# Editing a nanobody against a phosphate ABC transporter substrate-binding protein

A phenylalanine on one of the target's helices sits at the heart of this site, surrounded by framework and CDR side chains of the nanobody (VHH). The target is the phosphate ABC transporter substrate-binding protein of a Gammaproteobacteria bacterium. However plausible they seem, the structures and binding effects described here are computed, not measured.

Target sequence: MFTASAKLLVAALLTAGCALARAADLYVICNAHVSLSPADVRDLFLGEKQFAGAVKLVPVDNGAAQTMFLGKVLQMNLAKYSTTWTKKSFRDGLNPPLVADSDAEALAMVKRTPGACSYVTTLAGVDVVVVSKQ

Starting nanobody: QVQLVESGGGMVQPGGSLRLSCAASGFSLSNDPLSWVRRAPGKGPEWVSTISDDSSVIDYADSVKGRFTISRDNAKNTLYLQMNSLKPEDTALYYCAKIVPGSTPNKIYWGQGTQVTVSS

Here is the predicted structure of the unmutated complex.
Amino acid sequence: MFTASAKLLVAALLTAGCALARAADLYVICNAHVSLSPADVRDLFLGEKQFAGAVKLVPVDNGAAQTMFLGKVLQMNLAKYSTTWTKKSFRDGLNPPLVADSDAEALAMVKRTPGACSYVTTLAGVDVVVVSKQ
Amino acid sequence: QVQLVESGGGMVQPGGSLRLSCAASGFSLSNDPLSWVRRAPGKGPEWVSTISDDSSVIDYADSVKGRFTISRDNAKNTLYLQMNSLKPEDTALYYCAKIVPGSTPNKIYWGQGTQVTVSS
Repeated sequence: MFTASAKLLVAALLTAGCALARAADLYVICNAHVSLSPADVRDLFLGEKQFAGAVKLVPVDNGAAQTMFLGKVLQMNLAKYSTTWTKKSFRDGLNPPLVADSDAEALAMVKRTPGACSYVTTLAGVDVVVVSKQ
Repeated sequence: QVQLVESGGGMVQPGGSLRLSCAASGFSLSNDPLSWVRRAPGKGPEWVSTISDDSSVIDYADSVKGRFTISRDNAKNTLYLQMNSLKPEDTALYYCAKIVPGSTPNKIYWGQGTQVTVSS
């Protein structure tokens, strides 16, 4: 009788552990007229790519999802990201991305800004191009 | 009032050393990357080095790697540049700088600079 209860508890813990271990999805999104491959996303957000065809790209960071984006997509932490952009600002005259405060703000900026790309954890609406899902 | 004040410049012979300091007042440096930038006579600004807020990430211009060491002391609200093996081409006005995020374009705070002159 007590061994059956222990087996049920172990199974529940494993199921709960798997559910708790599931990472949130991350969507890289761009304005409707942007043609950008998933491979180009790194170069965009590191200031190495400023154009997609004739379209000037506008990277937008999302403060609500930035740690996840840096880890999953750029494989760096905020200290490295910030110093990379500080260097580009002083050396190359490039401006760091503006930082949206939320998924909703990031999505709104991408919708209204030609060339804009950002990232969100909750995808709402259909007016943007989804470049990748992480 | 936000101020950055550089000090520690001077005249040295080639091969000499200097240590520059940058003190901030009116705000805390502890949350931002900080940079040294220099301007030689007749030239535009040249980036020298950047250090992250926690000092875990440091980068240098190729022209100064191995000779210059950037550091910071957040408790003293101060940035440093140790300059060794100085060369005549290091002659410049040296500024500490930080970017103020949230403007378009981002605003940059500069100090008044400290003069470094390397000549025999």

Numbering runs sequentially along each chain and follows no antibody scheme. The phenylalanine, target F90, meets binder S35, V37, W47, A97, I99, I108 and W110. CDR2 lies along the same helix, where binder D59 forms a salt bridge with target K87, and CDR3 reaches the loop around target P96. Each mutant is compared with the parent sequence, meaning the best design so far.

## S52->N

Binder S52 in CDR2 rests against target A79. With asparagine here, predicted affinity falls sharply, and the edit is dropped. No reliable bound arrangement emerges, so the cause is uncertain, but there may be little room for a larger side chain beside the helix.

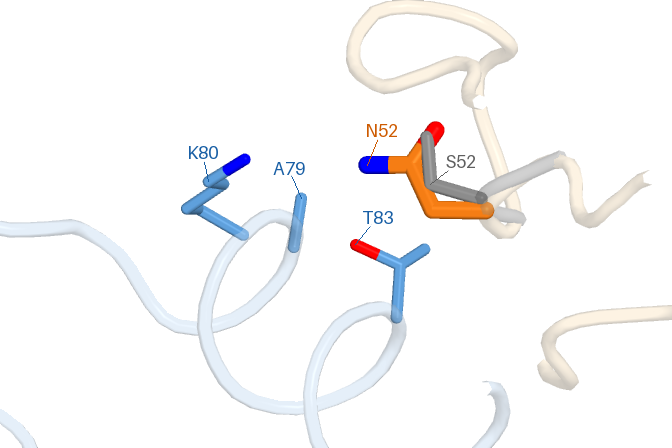
S52->N overlaid on the parent's pose near target A79, K80 and T83, with the old side chain gray, the new one orange and target residues blue. These views use one predicted model apiece and draw its polar contacts as dashes; the description keeps to bonds found in a majority of the models.

## T104->R

In CDR3, binder T104 only grazes target L98. The arginine mutant ranks higher and becomes the parent sequence. R104 lies against target N95 and L98, while binder N106 gains hydrogen bonds to target S89, N95 and the backbone of L94. The longer side chain probably helps settle CDR3 against the target loop.

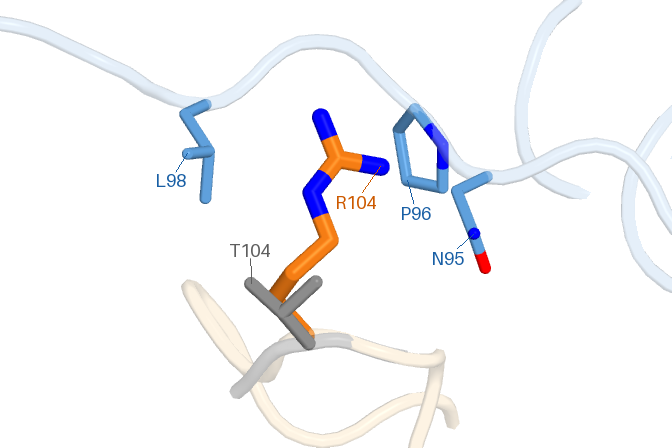
T104->R beside target N95, P96 and L98.

## I108->T

This edit puts a smaller, more polar residue in place of binder I108, a CDR3 neighbor of target F90. Predicted affinity is about the same, and the parent sequence stays. Threonine still meets the ring, although binder N106 loses hydrogen bonds to target S89 and N95. Being branched like isoleucine, threonine may preserve enough of the packing.

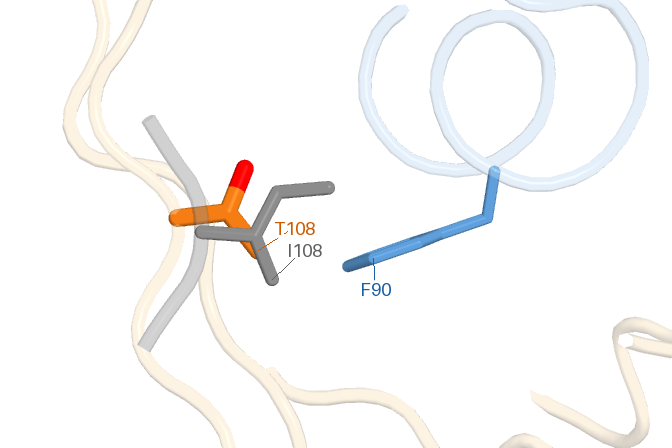
I108->T next to target F90.

## N106->D

Binder N106 in CDR3 hydrogen-bonds to target S89, N95 and the backbone of L94. The aspartate mutant is a poorer predicted binder and is set aside. D106 merely brushes target N95 and P96. Aspartate has nearly the same shape as asparagine, but it is charged and its side chain cannot donate a hydrogen bond, which likely explains the loss.

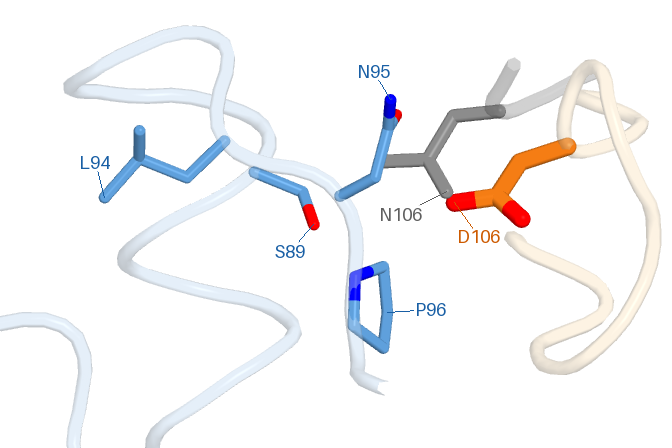
N106->D among target S89, L94, N95 and P96.

## A97->L/R104->Y

Binder A97, at the base of CDR3, touches target F90, while binder R104 lies along target N95 and L98. With leucine and tyrosine in their places, the mutant ranks far lower, and neither edit is kept. It cannot be placed on the target with confidence. Crowding near the phenylalanine is one possible cause, but this pair cannot separate the two effects.

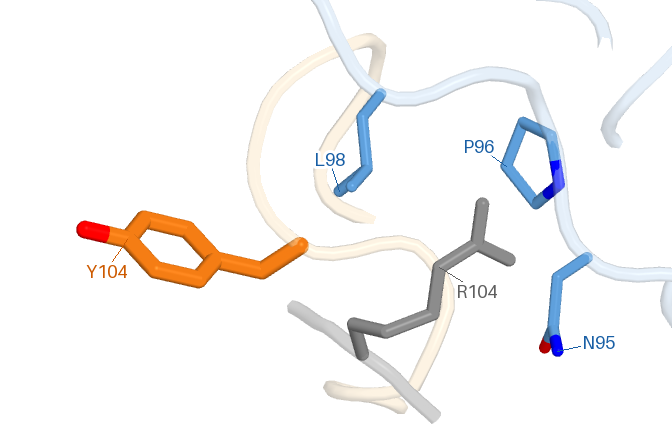
R104->Y superimposed on the parent's pose, with target N95, P96 and L98.

## P33->G

Glycine replaces binder P33, which sits against target S82 from CDR1. Predicted affinity is lower, so proline stays. G33 makes no lasting contact, and binder N106 loses its hydrogen bonds to target S89 and the L94 backbone. The proline ring may supply both packing surface and a stiffness that helps position the nanobody.

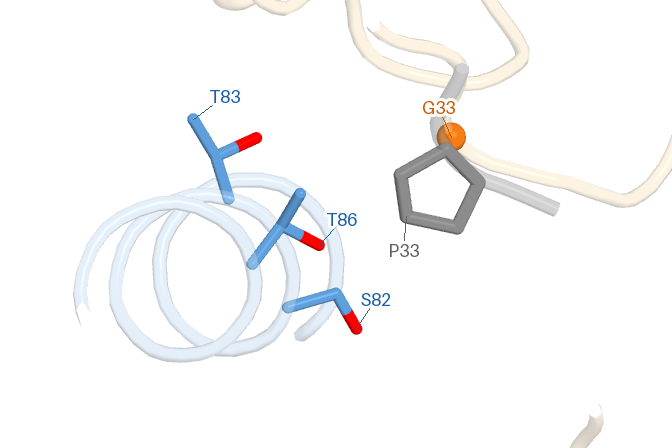
P33->G near target S82, T83 and T86.

## R104->S/N106->D

Both edits lie in CDR3, where binder R104 contacts target N95 and L98, and binder N106 bonds to target S89, L94 and N95. Predicted affinity falls, leaving the parent sequence in place. S104 only skims target L98, and D106 only skims target P96. The aspartate was already unfavorable alone and could account for this result, so the serine's share is unknown.

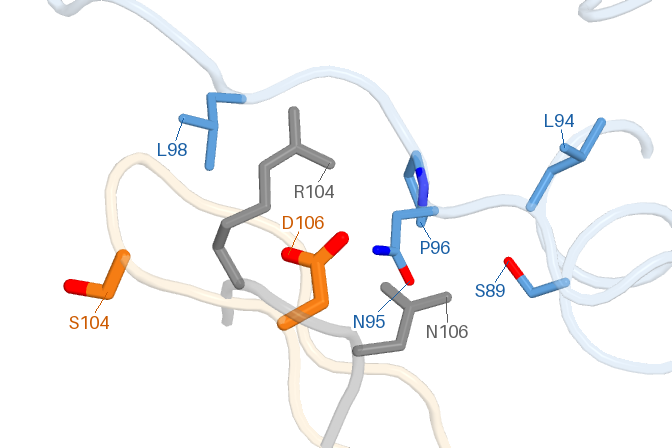
R104->S/N106->D with target S89, L94, N95, P96 and L98.

## A97->Y

Here an aromatic side chain replaces the methyl group with which binder A97 touches target F90. The result is a much poorer predicted binder, and alanine is retained. No dependable pose is found. Aromatic rings often pair well, but the space around the target's ring is probably too full to admit tyrosine.

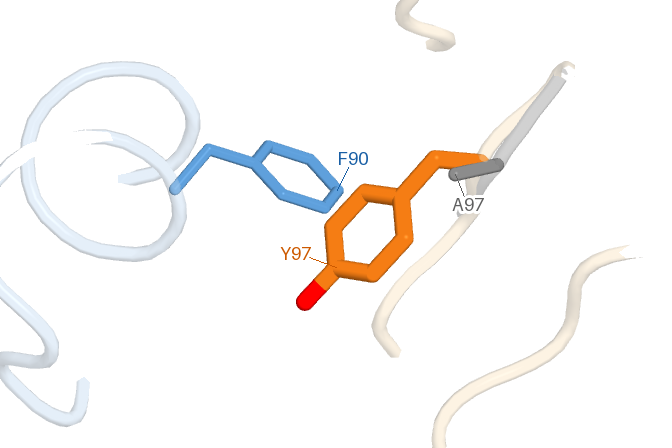
A97->Y laid onto the parent's pose beside target F90.

## P101->R

Binder P101 in CDR3 has no persistent contact with the target. With arginine here, predicted affinity rises sharply, and this mutant becomes the parent sequence.

R101 forms a salt bridge with target D61, lies against target P96, P97 and V99, and hydrogen-bonds to the P97 backbone. Binder G102 and S103 gain backbone-to-backbone hydrogen bonds with target V99, and binder D59 now also packs against target K87. In exchange, binder R104 leaves target L98, and binder N106 gives up its bonds to target S89 and L94. Arginine's reach and charge likely drive the gain, and removing proline may also free the backbone to pair with the target loop.

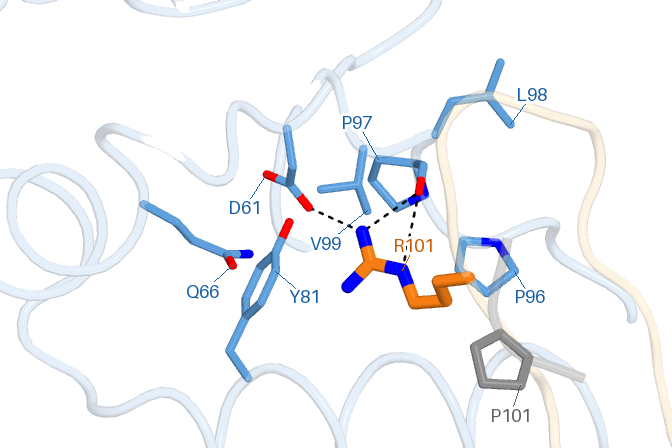
P101->R with target D61, Q66, Y81 and the stretch from P96 to V99.

## A97->L

Leucine now replaces binder A97, next to target F90, with no accompanying edit. Predicted affinity is far lower, and the edit is discarded. L97 still touches the ring, but binder S35 and I99 lose contact with it, and binder D59 loses its packing against target K87. The extra bulk seems to push the phenylalanine out of its seat, which would also fit the earlier leucine and tyrosine mutants.

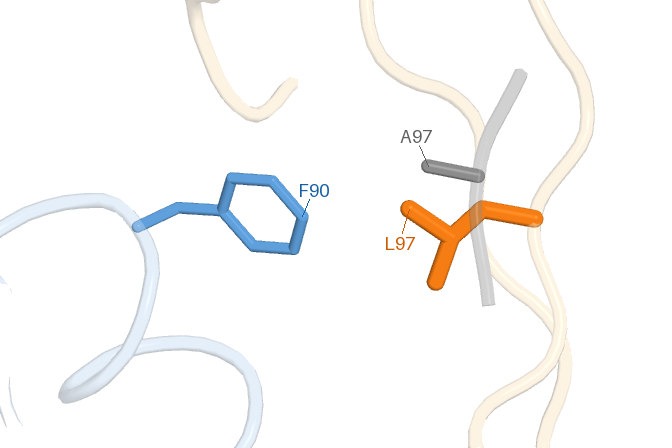
A97->L next to target F90.

## P33->T/S52->N

Binder P33 in CDR1 contacts target S82 and T86, and binder S52 in CDR2 contacts target A79. This double mutant ranks far lower and is not carried forward. T33 keeps only target T86, and N52 makes glancing contact with target A79 and T83. Packing also disappears between binder D59 and target K87, and between binder N106 and target P96. The asparagine could suffice to explain the drop, given its earlier result alone.

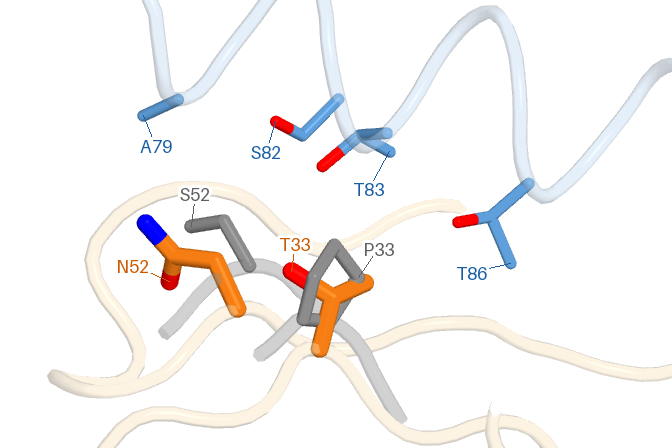
P33->T/S52->N along target A79, S82, T83 and T86.

## S35->R/I99->L

Binder S35 in CDR1 and I99 in CDR3 both flank target F90, and the isoleucine also meets target T86. Predicted affinity falls steeply with this pair, so the parent sequence stands. The complex has no trustworthy model. A long, charged arginine may fit badly beside the ring, though leucine's different branching could matter too.

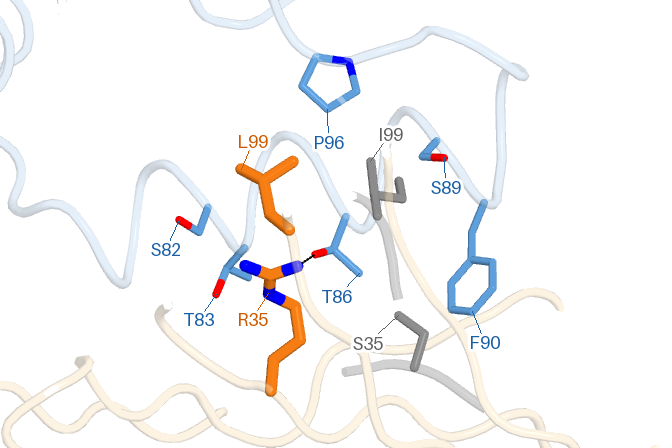
S35->R/I99->L near target S82, T83, T86, S89, F90 and P96.

## S30->A

Alanine removes the hydroxyl of binder S30, a CDR1 residue without stable target contact. The mutant ranks about level with the parent sequence and is not adopted. A30 likewise stays clear of the target, presumably the reason so little changes.

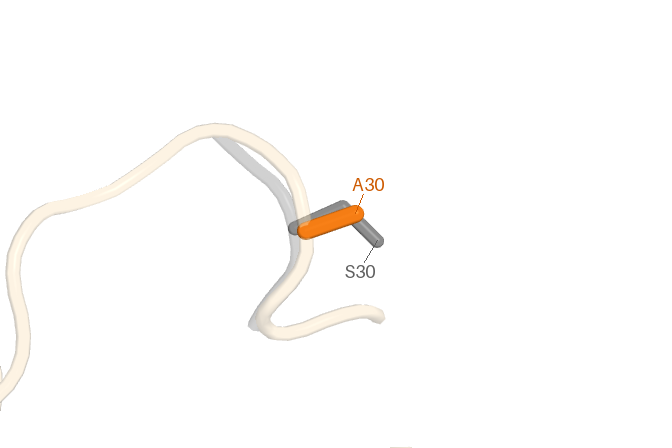
S30->A, with no target residue close enough to be drawn.

## S52->I/I99->R

Binder S52 faces target A79, while binder I99 leans on target T86 and F90. Isoleucine and arginine at these positions give a far poorer predicted binder, and both are left behind. No convincing pose is available to inspect. Bulk at position 52 or charge beside the aromatic ring could be responsible, but neither edit is tested alone.

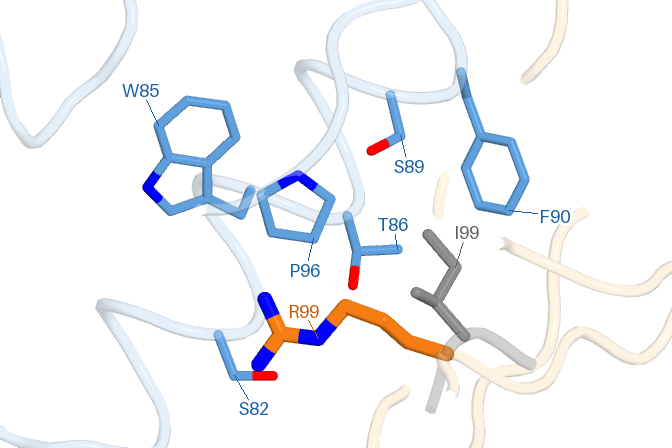
I99->R among target S82, W85, T86, S89, F90 and P96.

## P105->E/I108->T

In CDR3, binder P105 lightly touches target L98, and binder I108 borders target F90. With both edits, predicted affinity is higher, and the pair is kept. E105 still only grazes target L98, and T108 remains against the ring. Binder R101 loses packing with target P97, binder N106 loses packing with target P96, and binder S103 loses its backbone bond to target V99.

These contacts do not explain the gain. I108->T alone was neutral in an earlier parent sequence, which hints at the glutamate or the combination without establishing either.

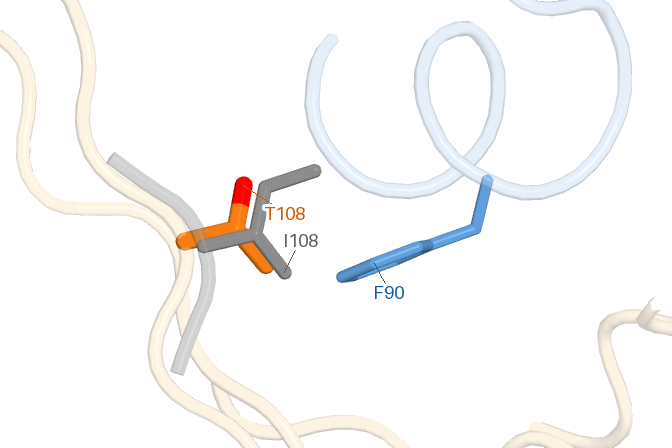
I108->T beside target F90.

## The design with P101->R/T104->R/P105->E/I108->T

The best design overall carries these four edits. It ranks far higher than the starting nanobody, and its interface is predicted with confidence.

Final sequence: QVQLVESGGGMVQPGGSLRLSCAASGFSLSNDPLSWVRRAPGKGPEWVSTISDDSSVIDYADSVKGRFTISRDNAKNTLYLQMNSLKPEDTALYYCAKIVRGSRENKTYWGQGTQVTVSS

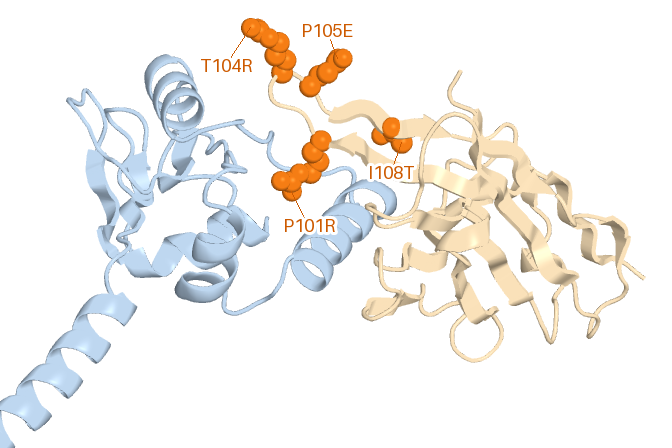
The whole final complex, with the target pale blue, the binder pale orange and the side chains that differ from the start as orange spheres.

## What this target wants from a binder

The predictions favor a snug, uncharged pocket for target F90, lined by binder S35, V37, W47, A97, I99 and W110, with isoleucine or threonine at 108. Along the helix, the favored designs retain binder P33, T50, a small S52, V57 and the salt bridge from D59 to target K87.

The predicted gains come from CDR3. Arginine at binder position 101 reaches target D61 and, in the final model, Q66, while the backbone of binder G102 pairs with target V99. Arginine is also favored over threonine at 104, and asparagine over aspartate at 106. Glutamate at 105 is supported only alongside T108.

The predictions argue against enlarging binder positions 97 or 52, or replacing P33 with glycine. Arginine at 35 or 99, beside the target's phenylalanine, also looks unfavorable, although that evidence comes only from paired edits.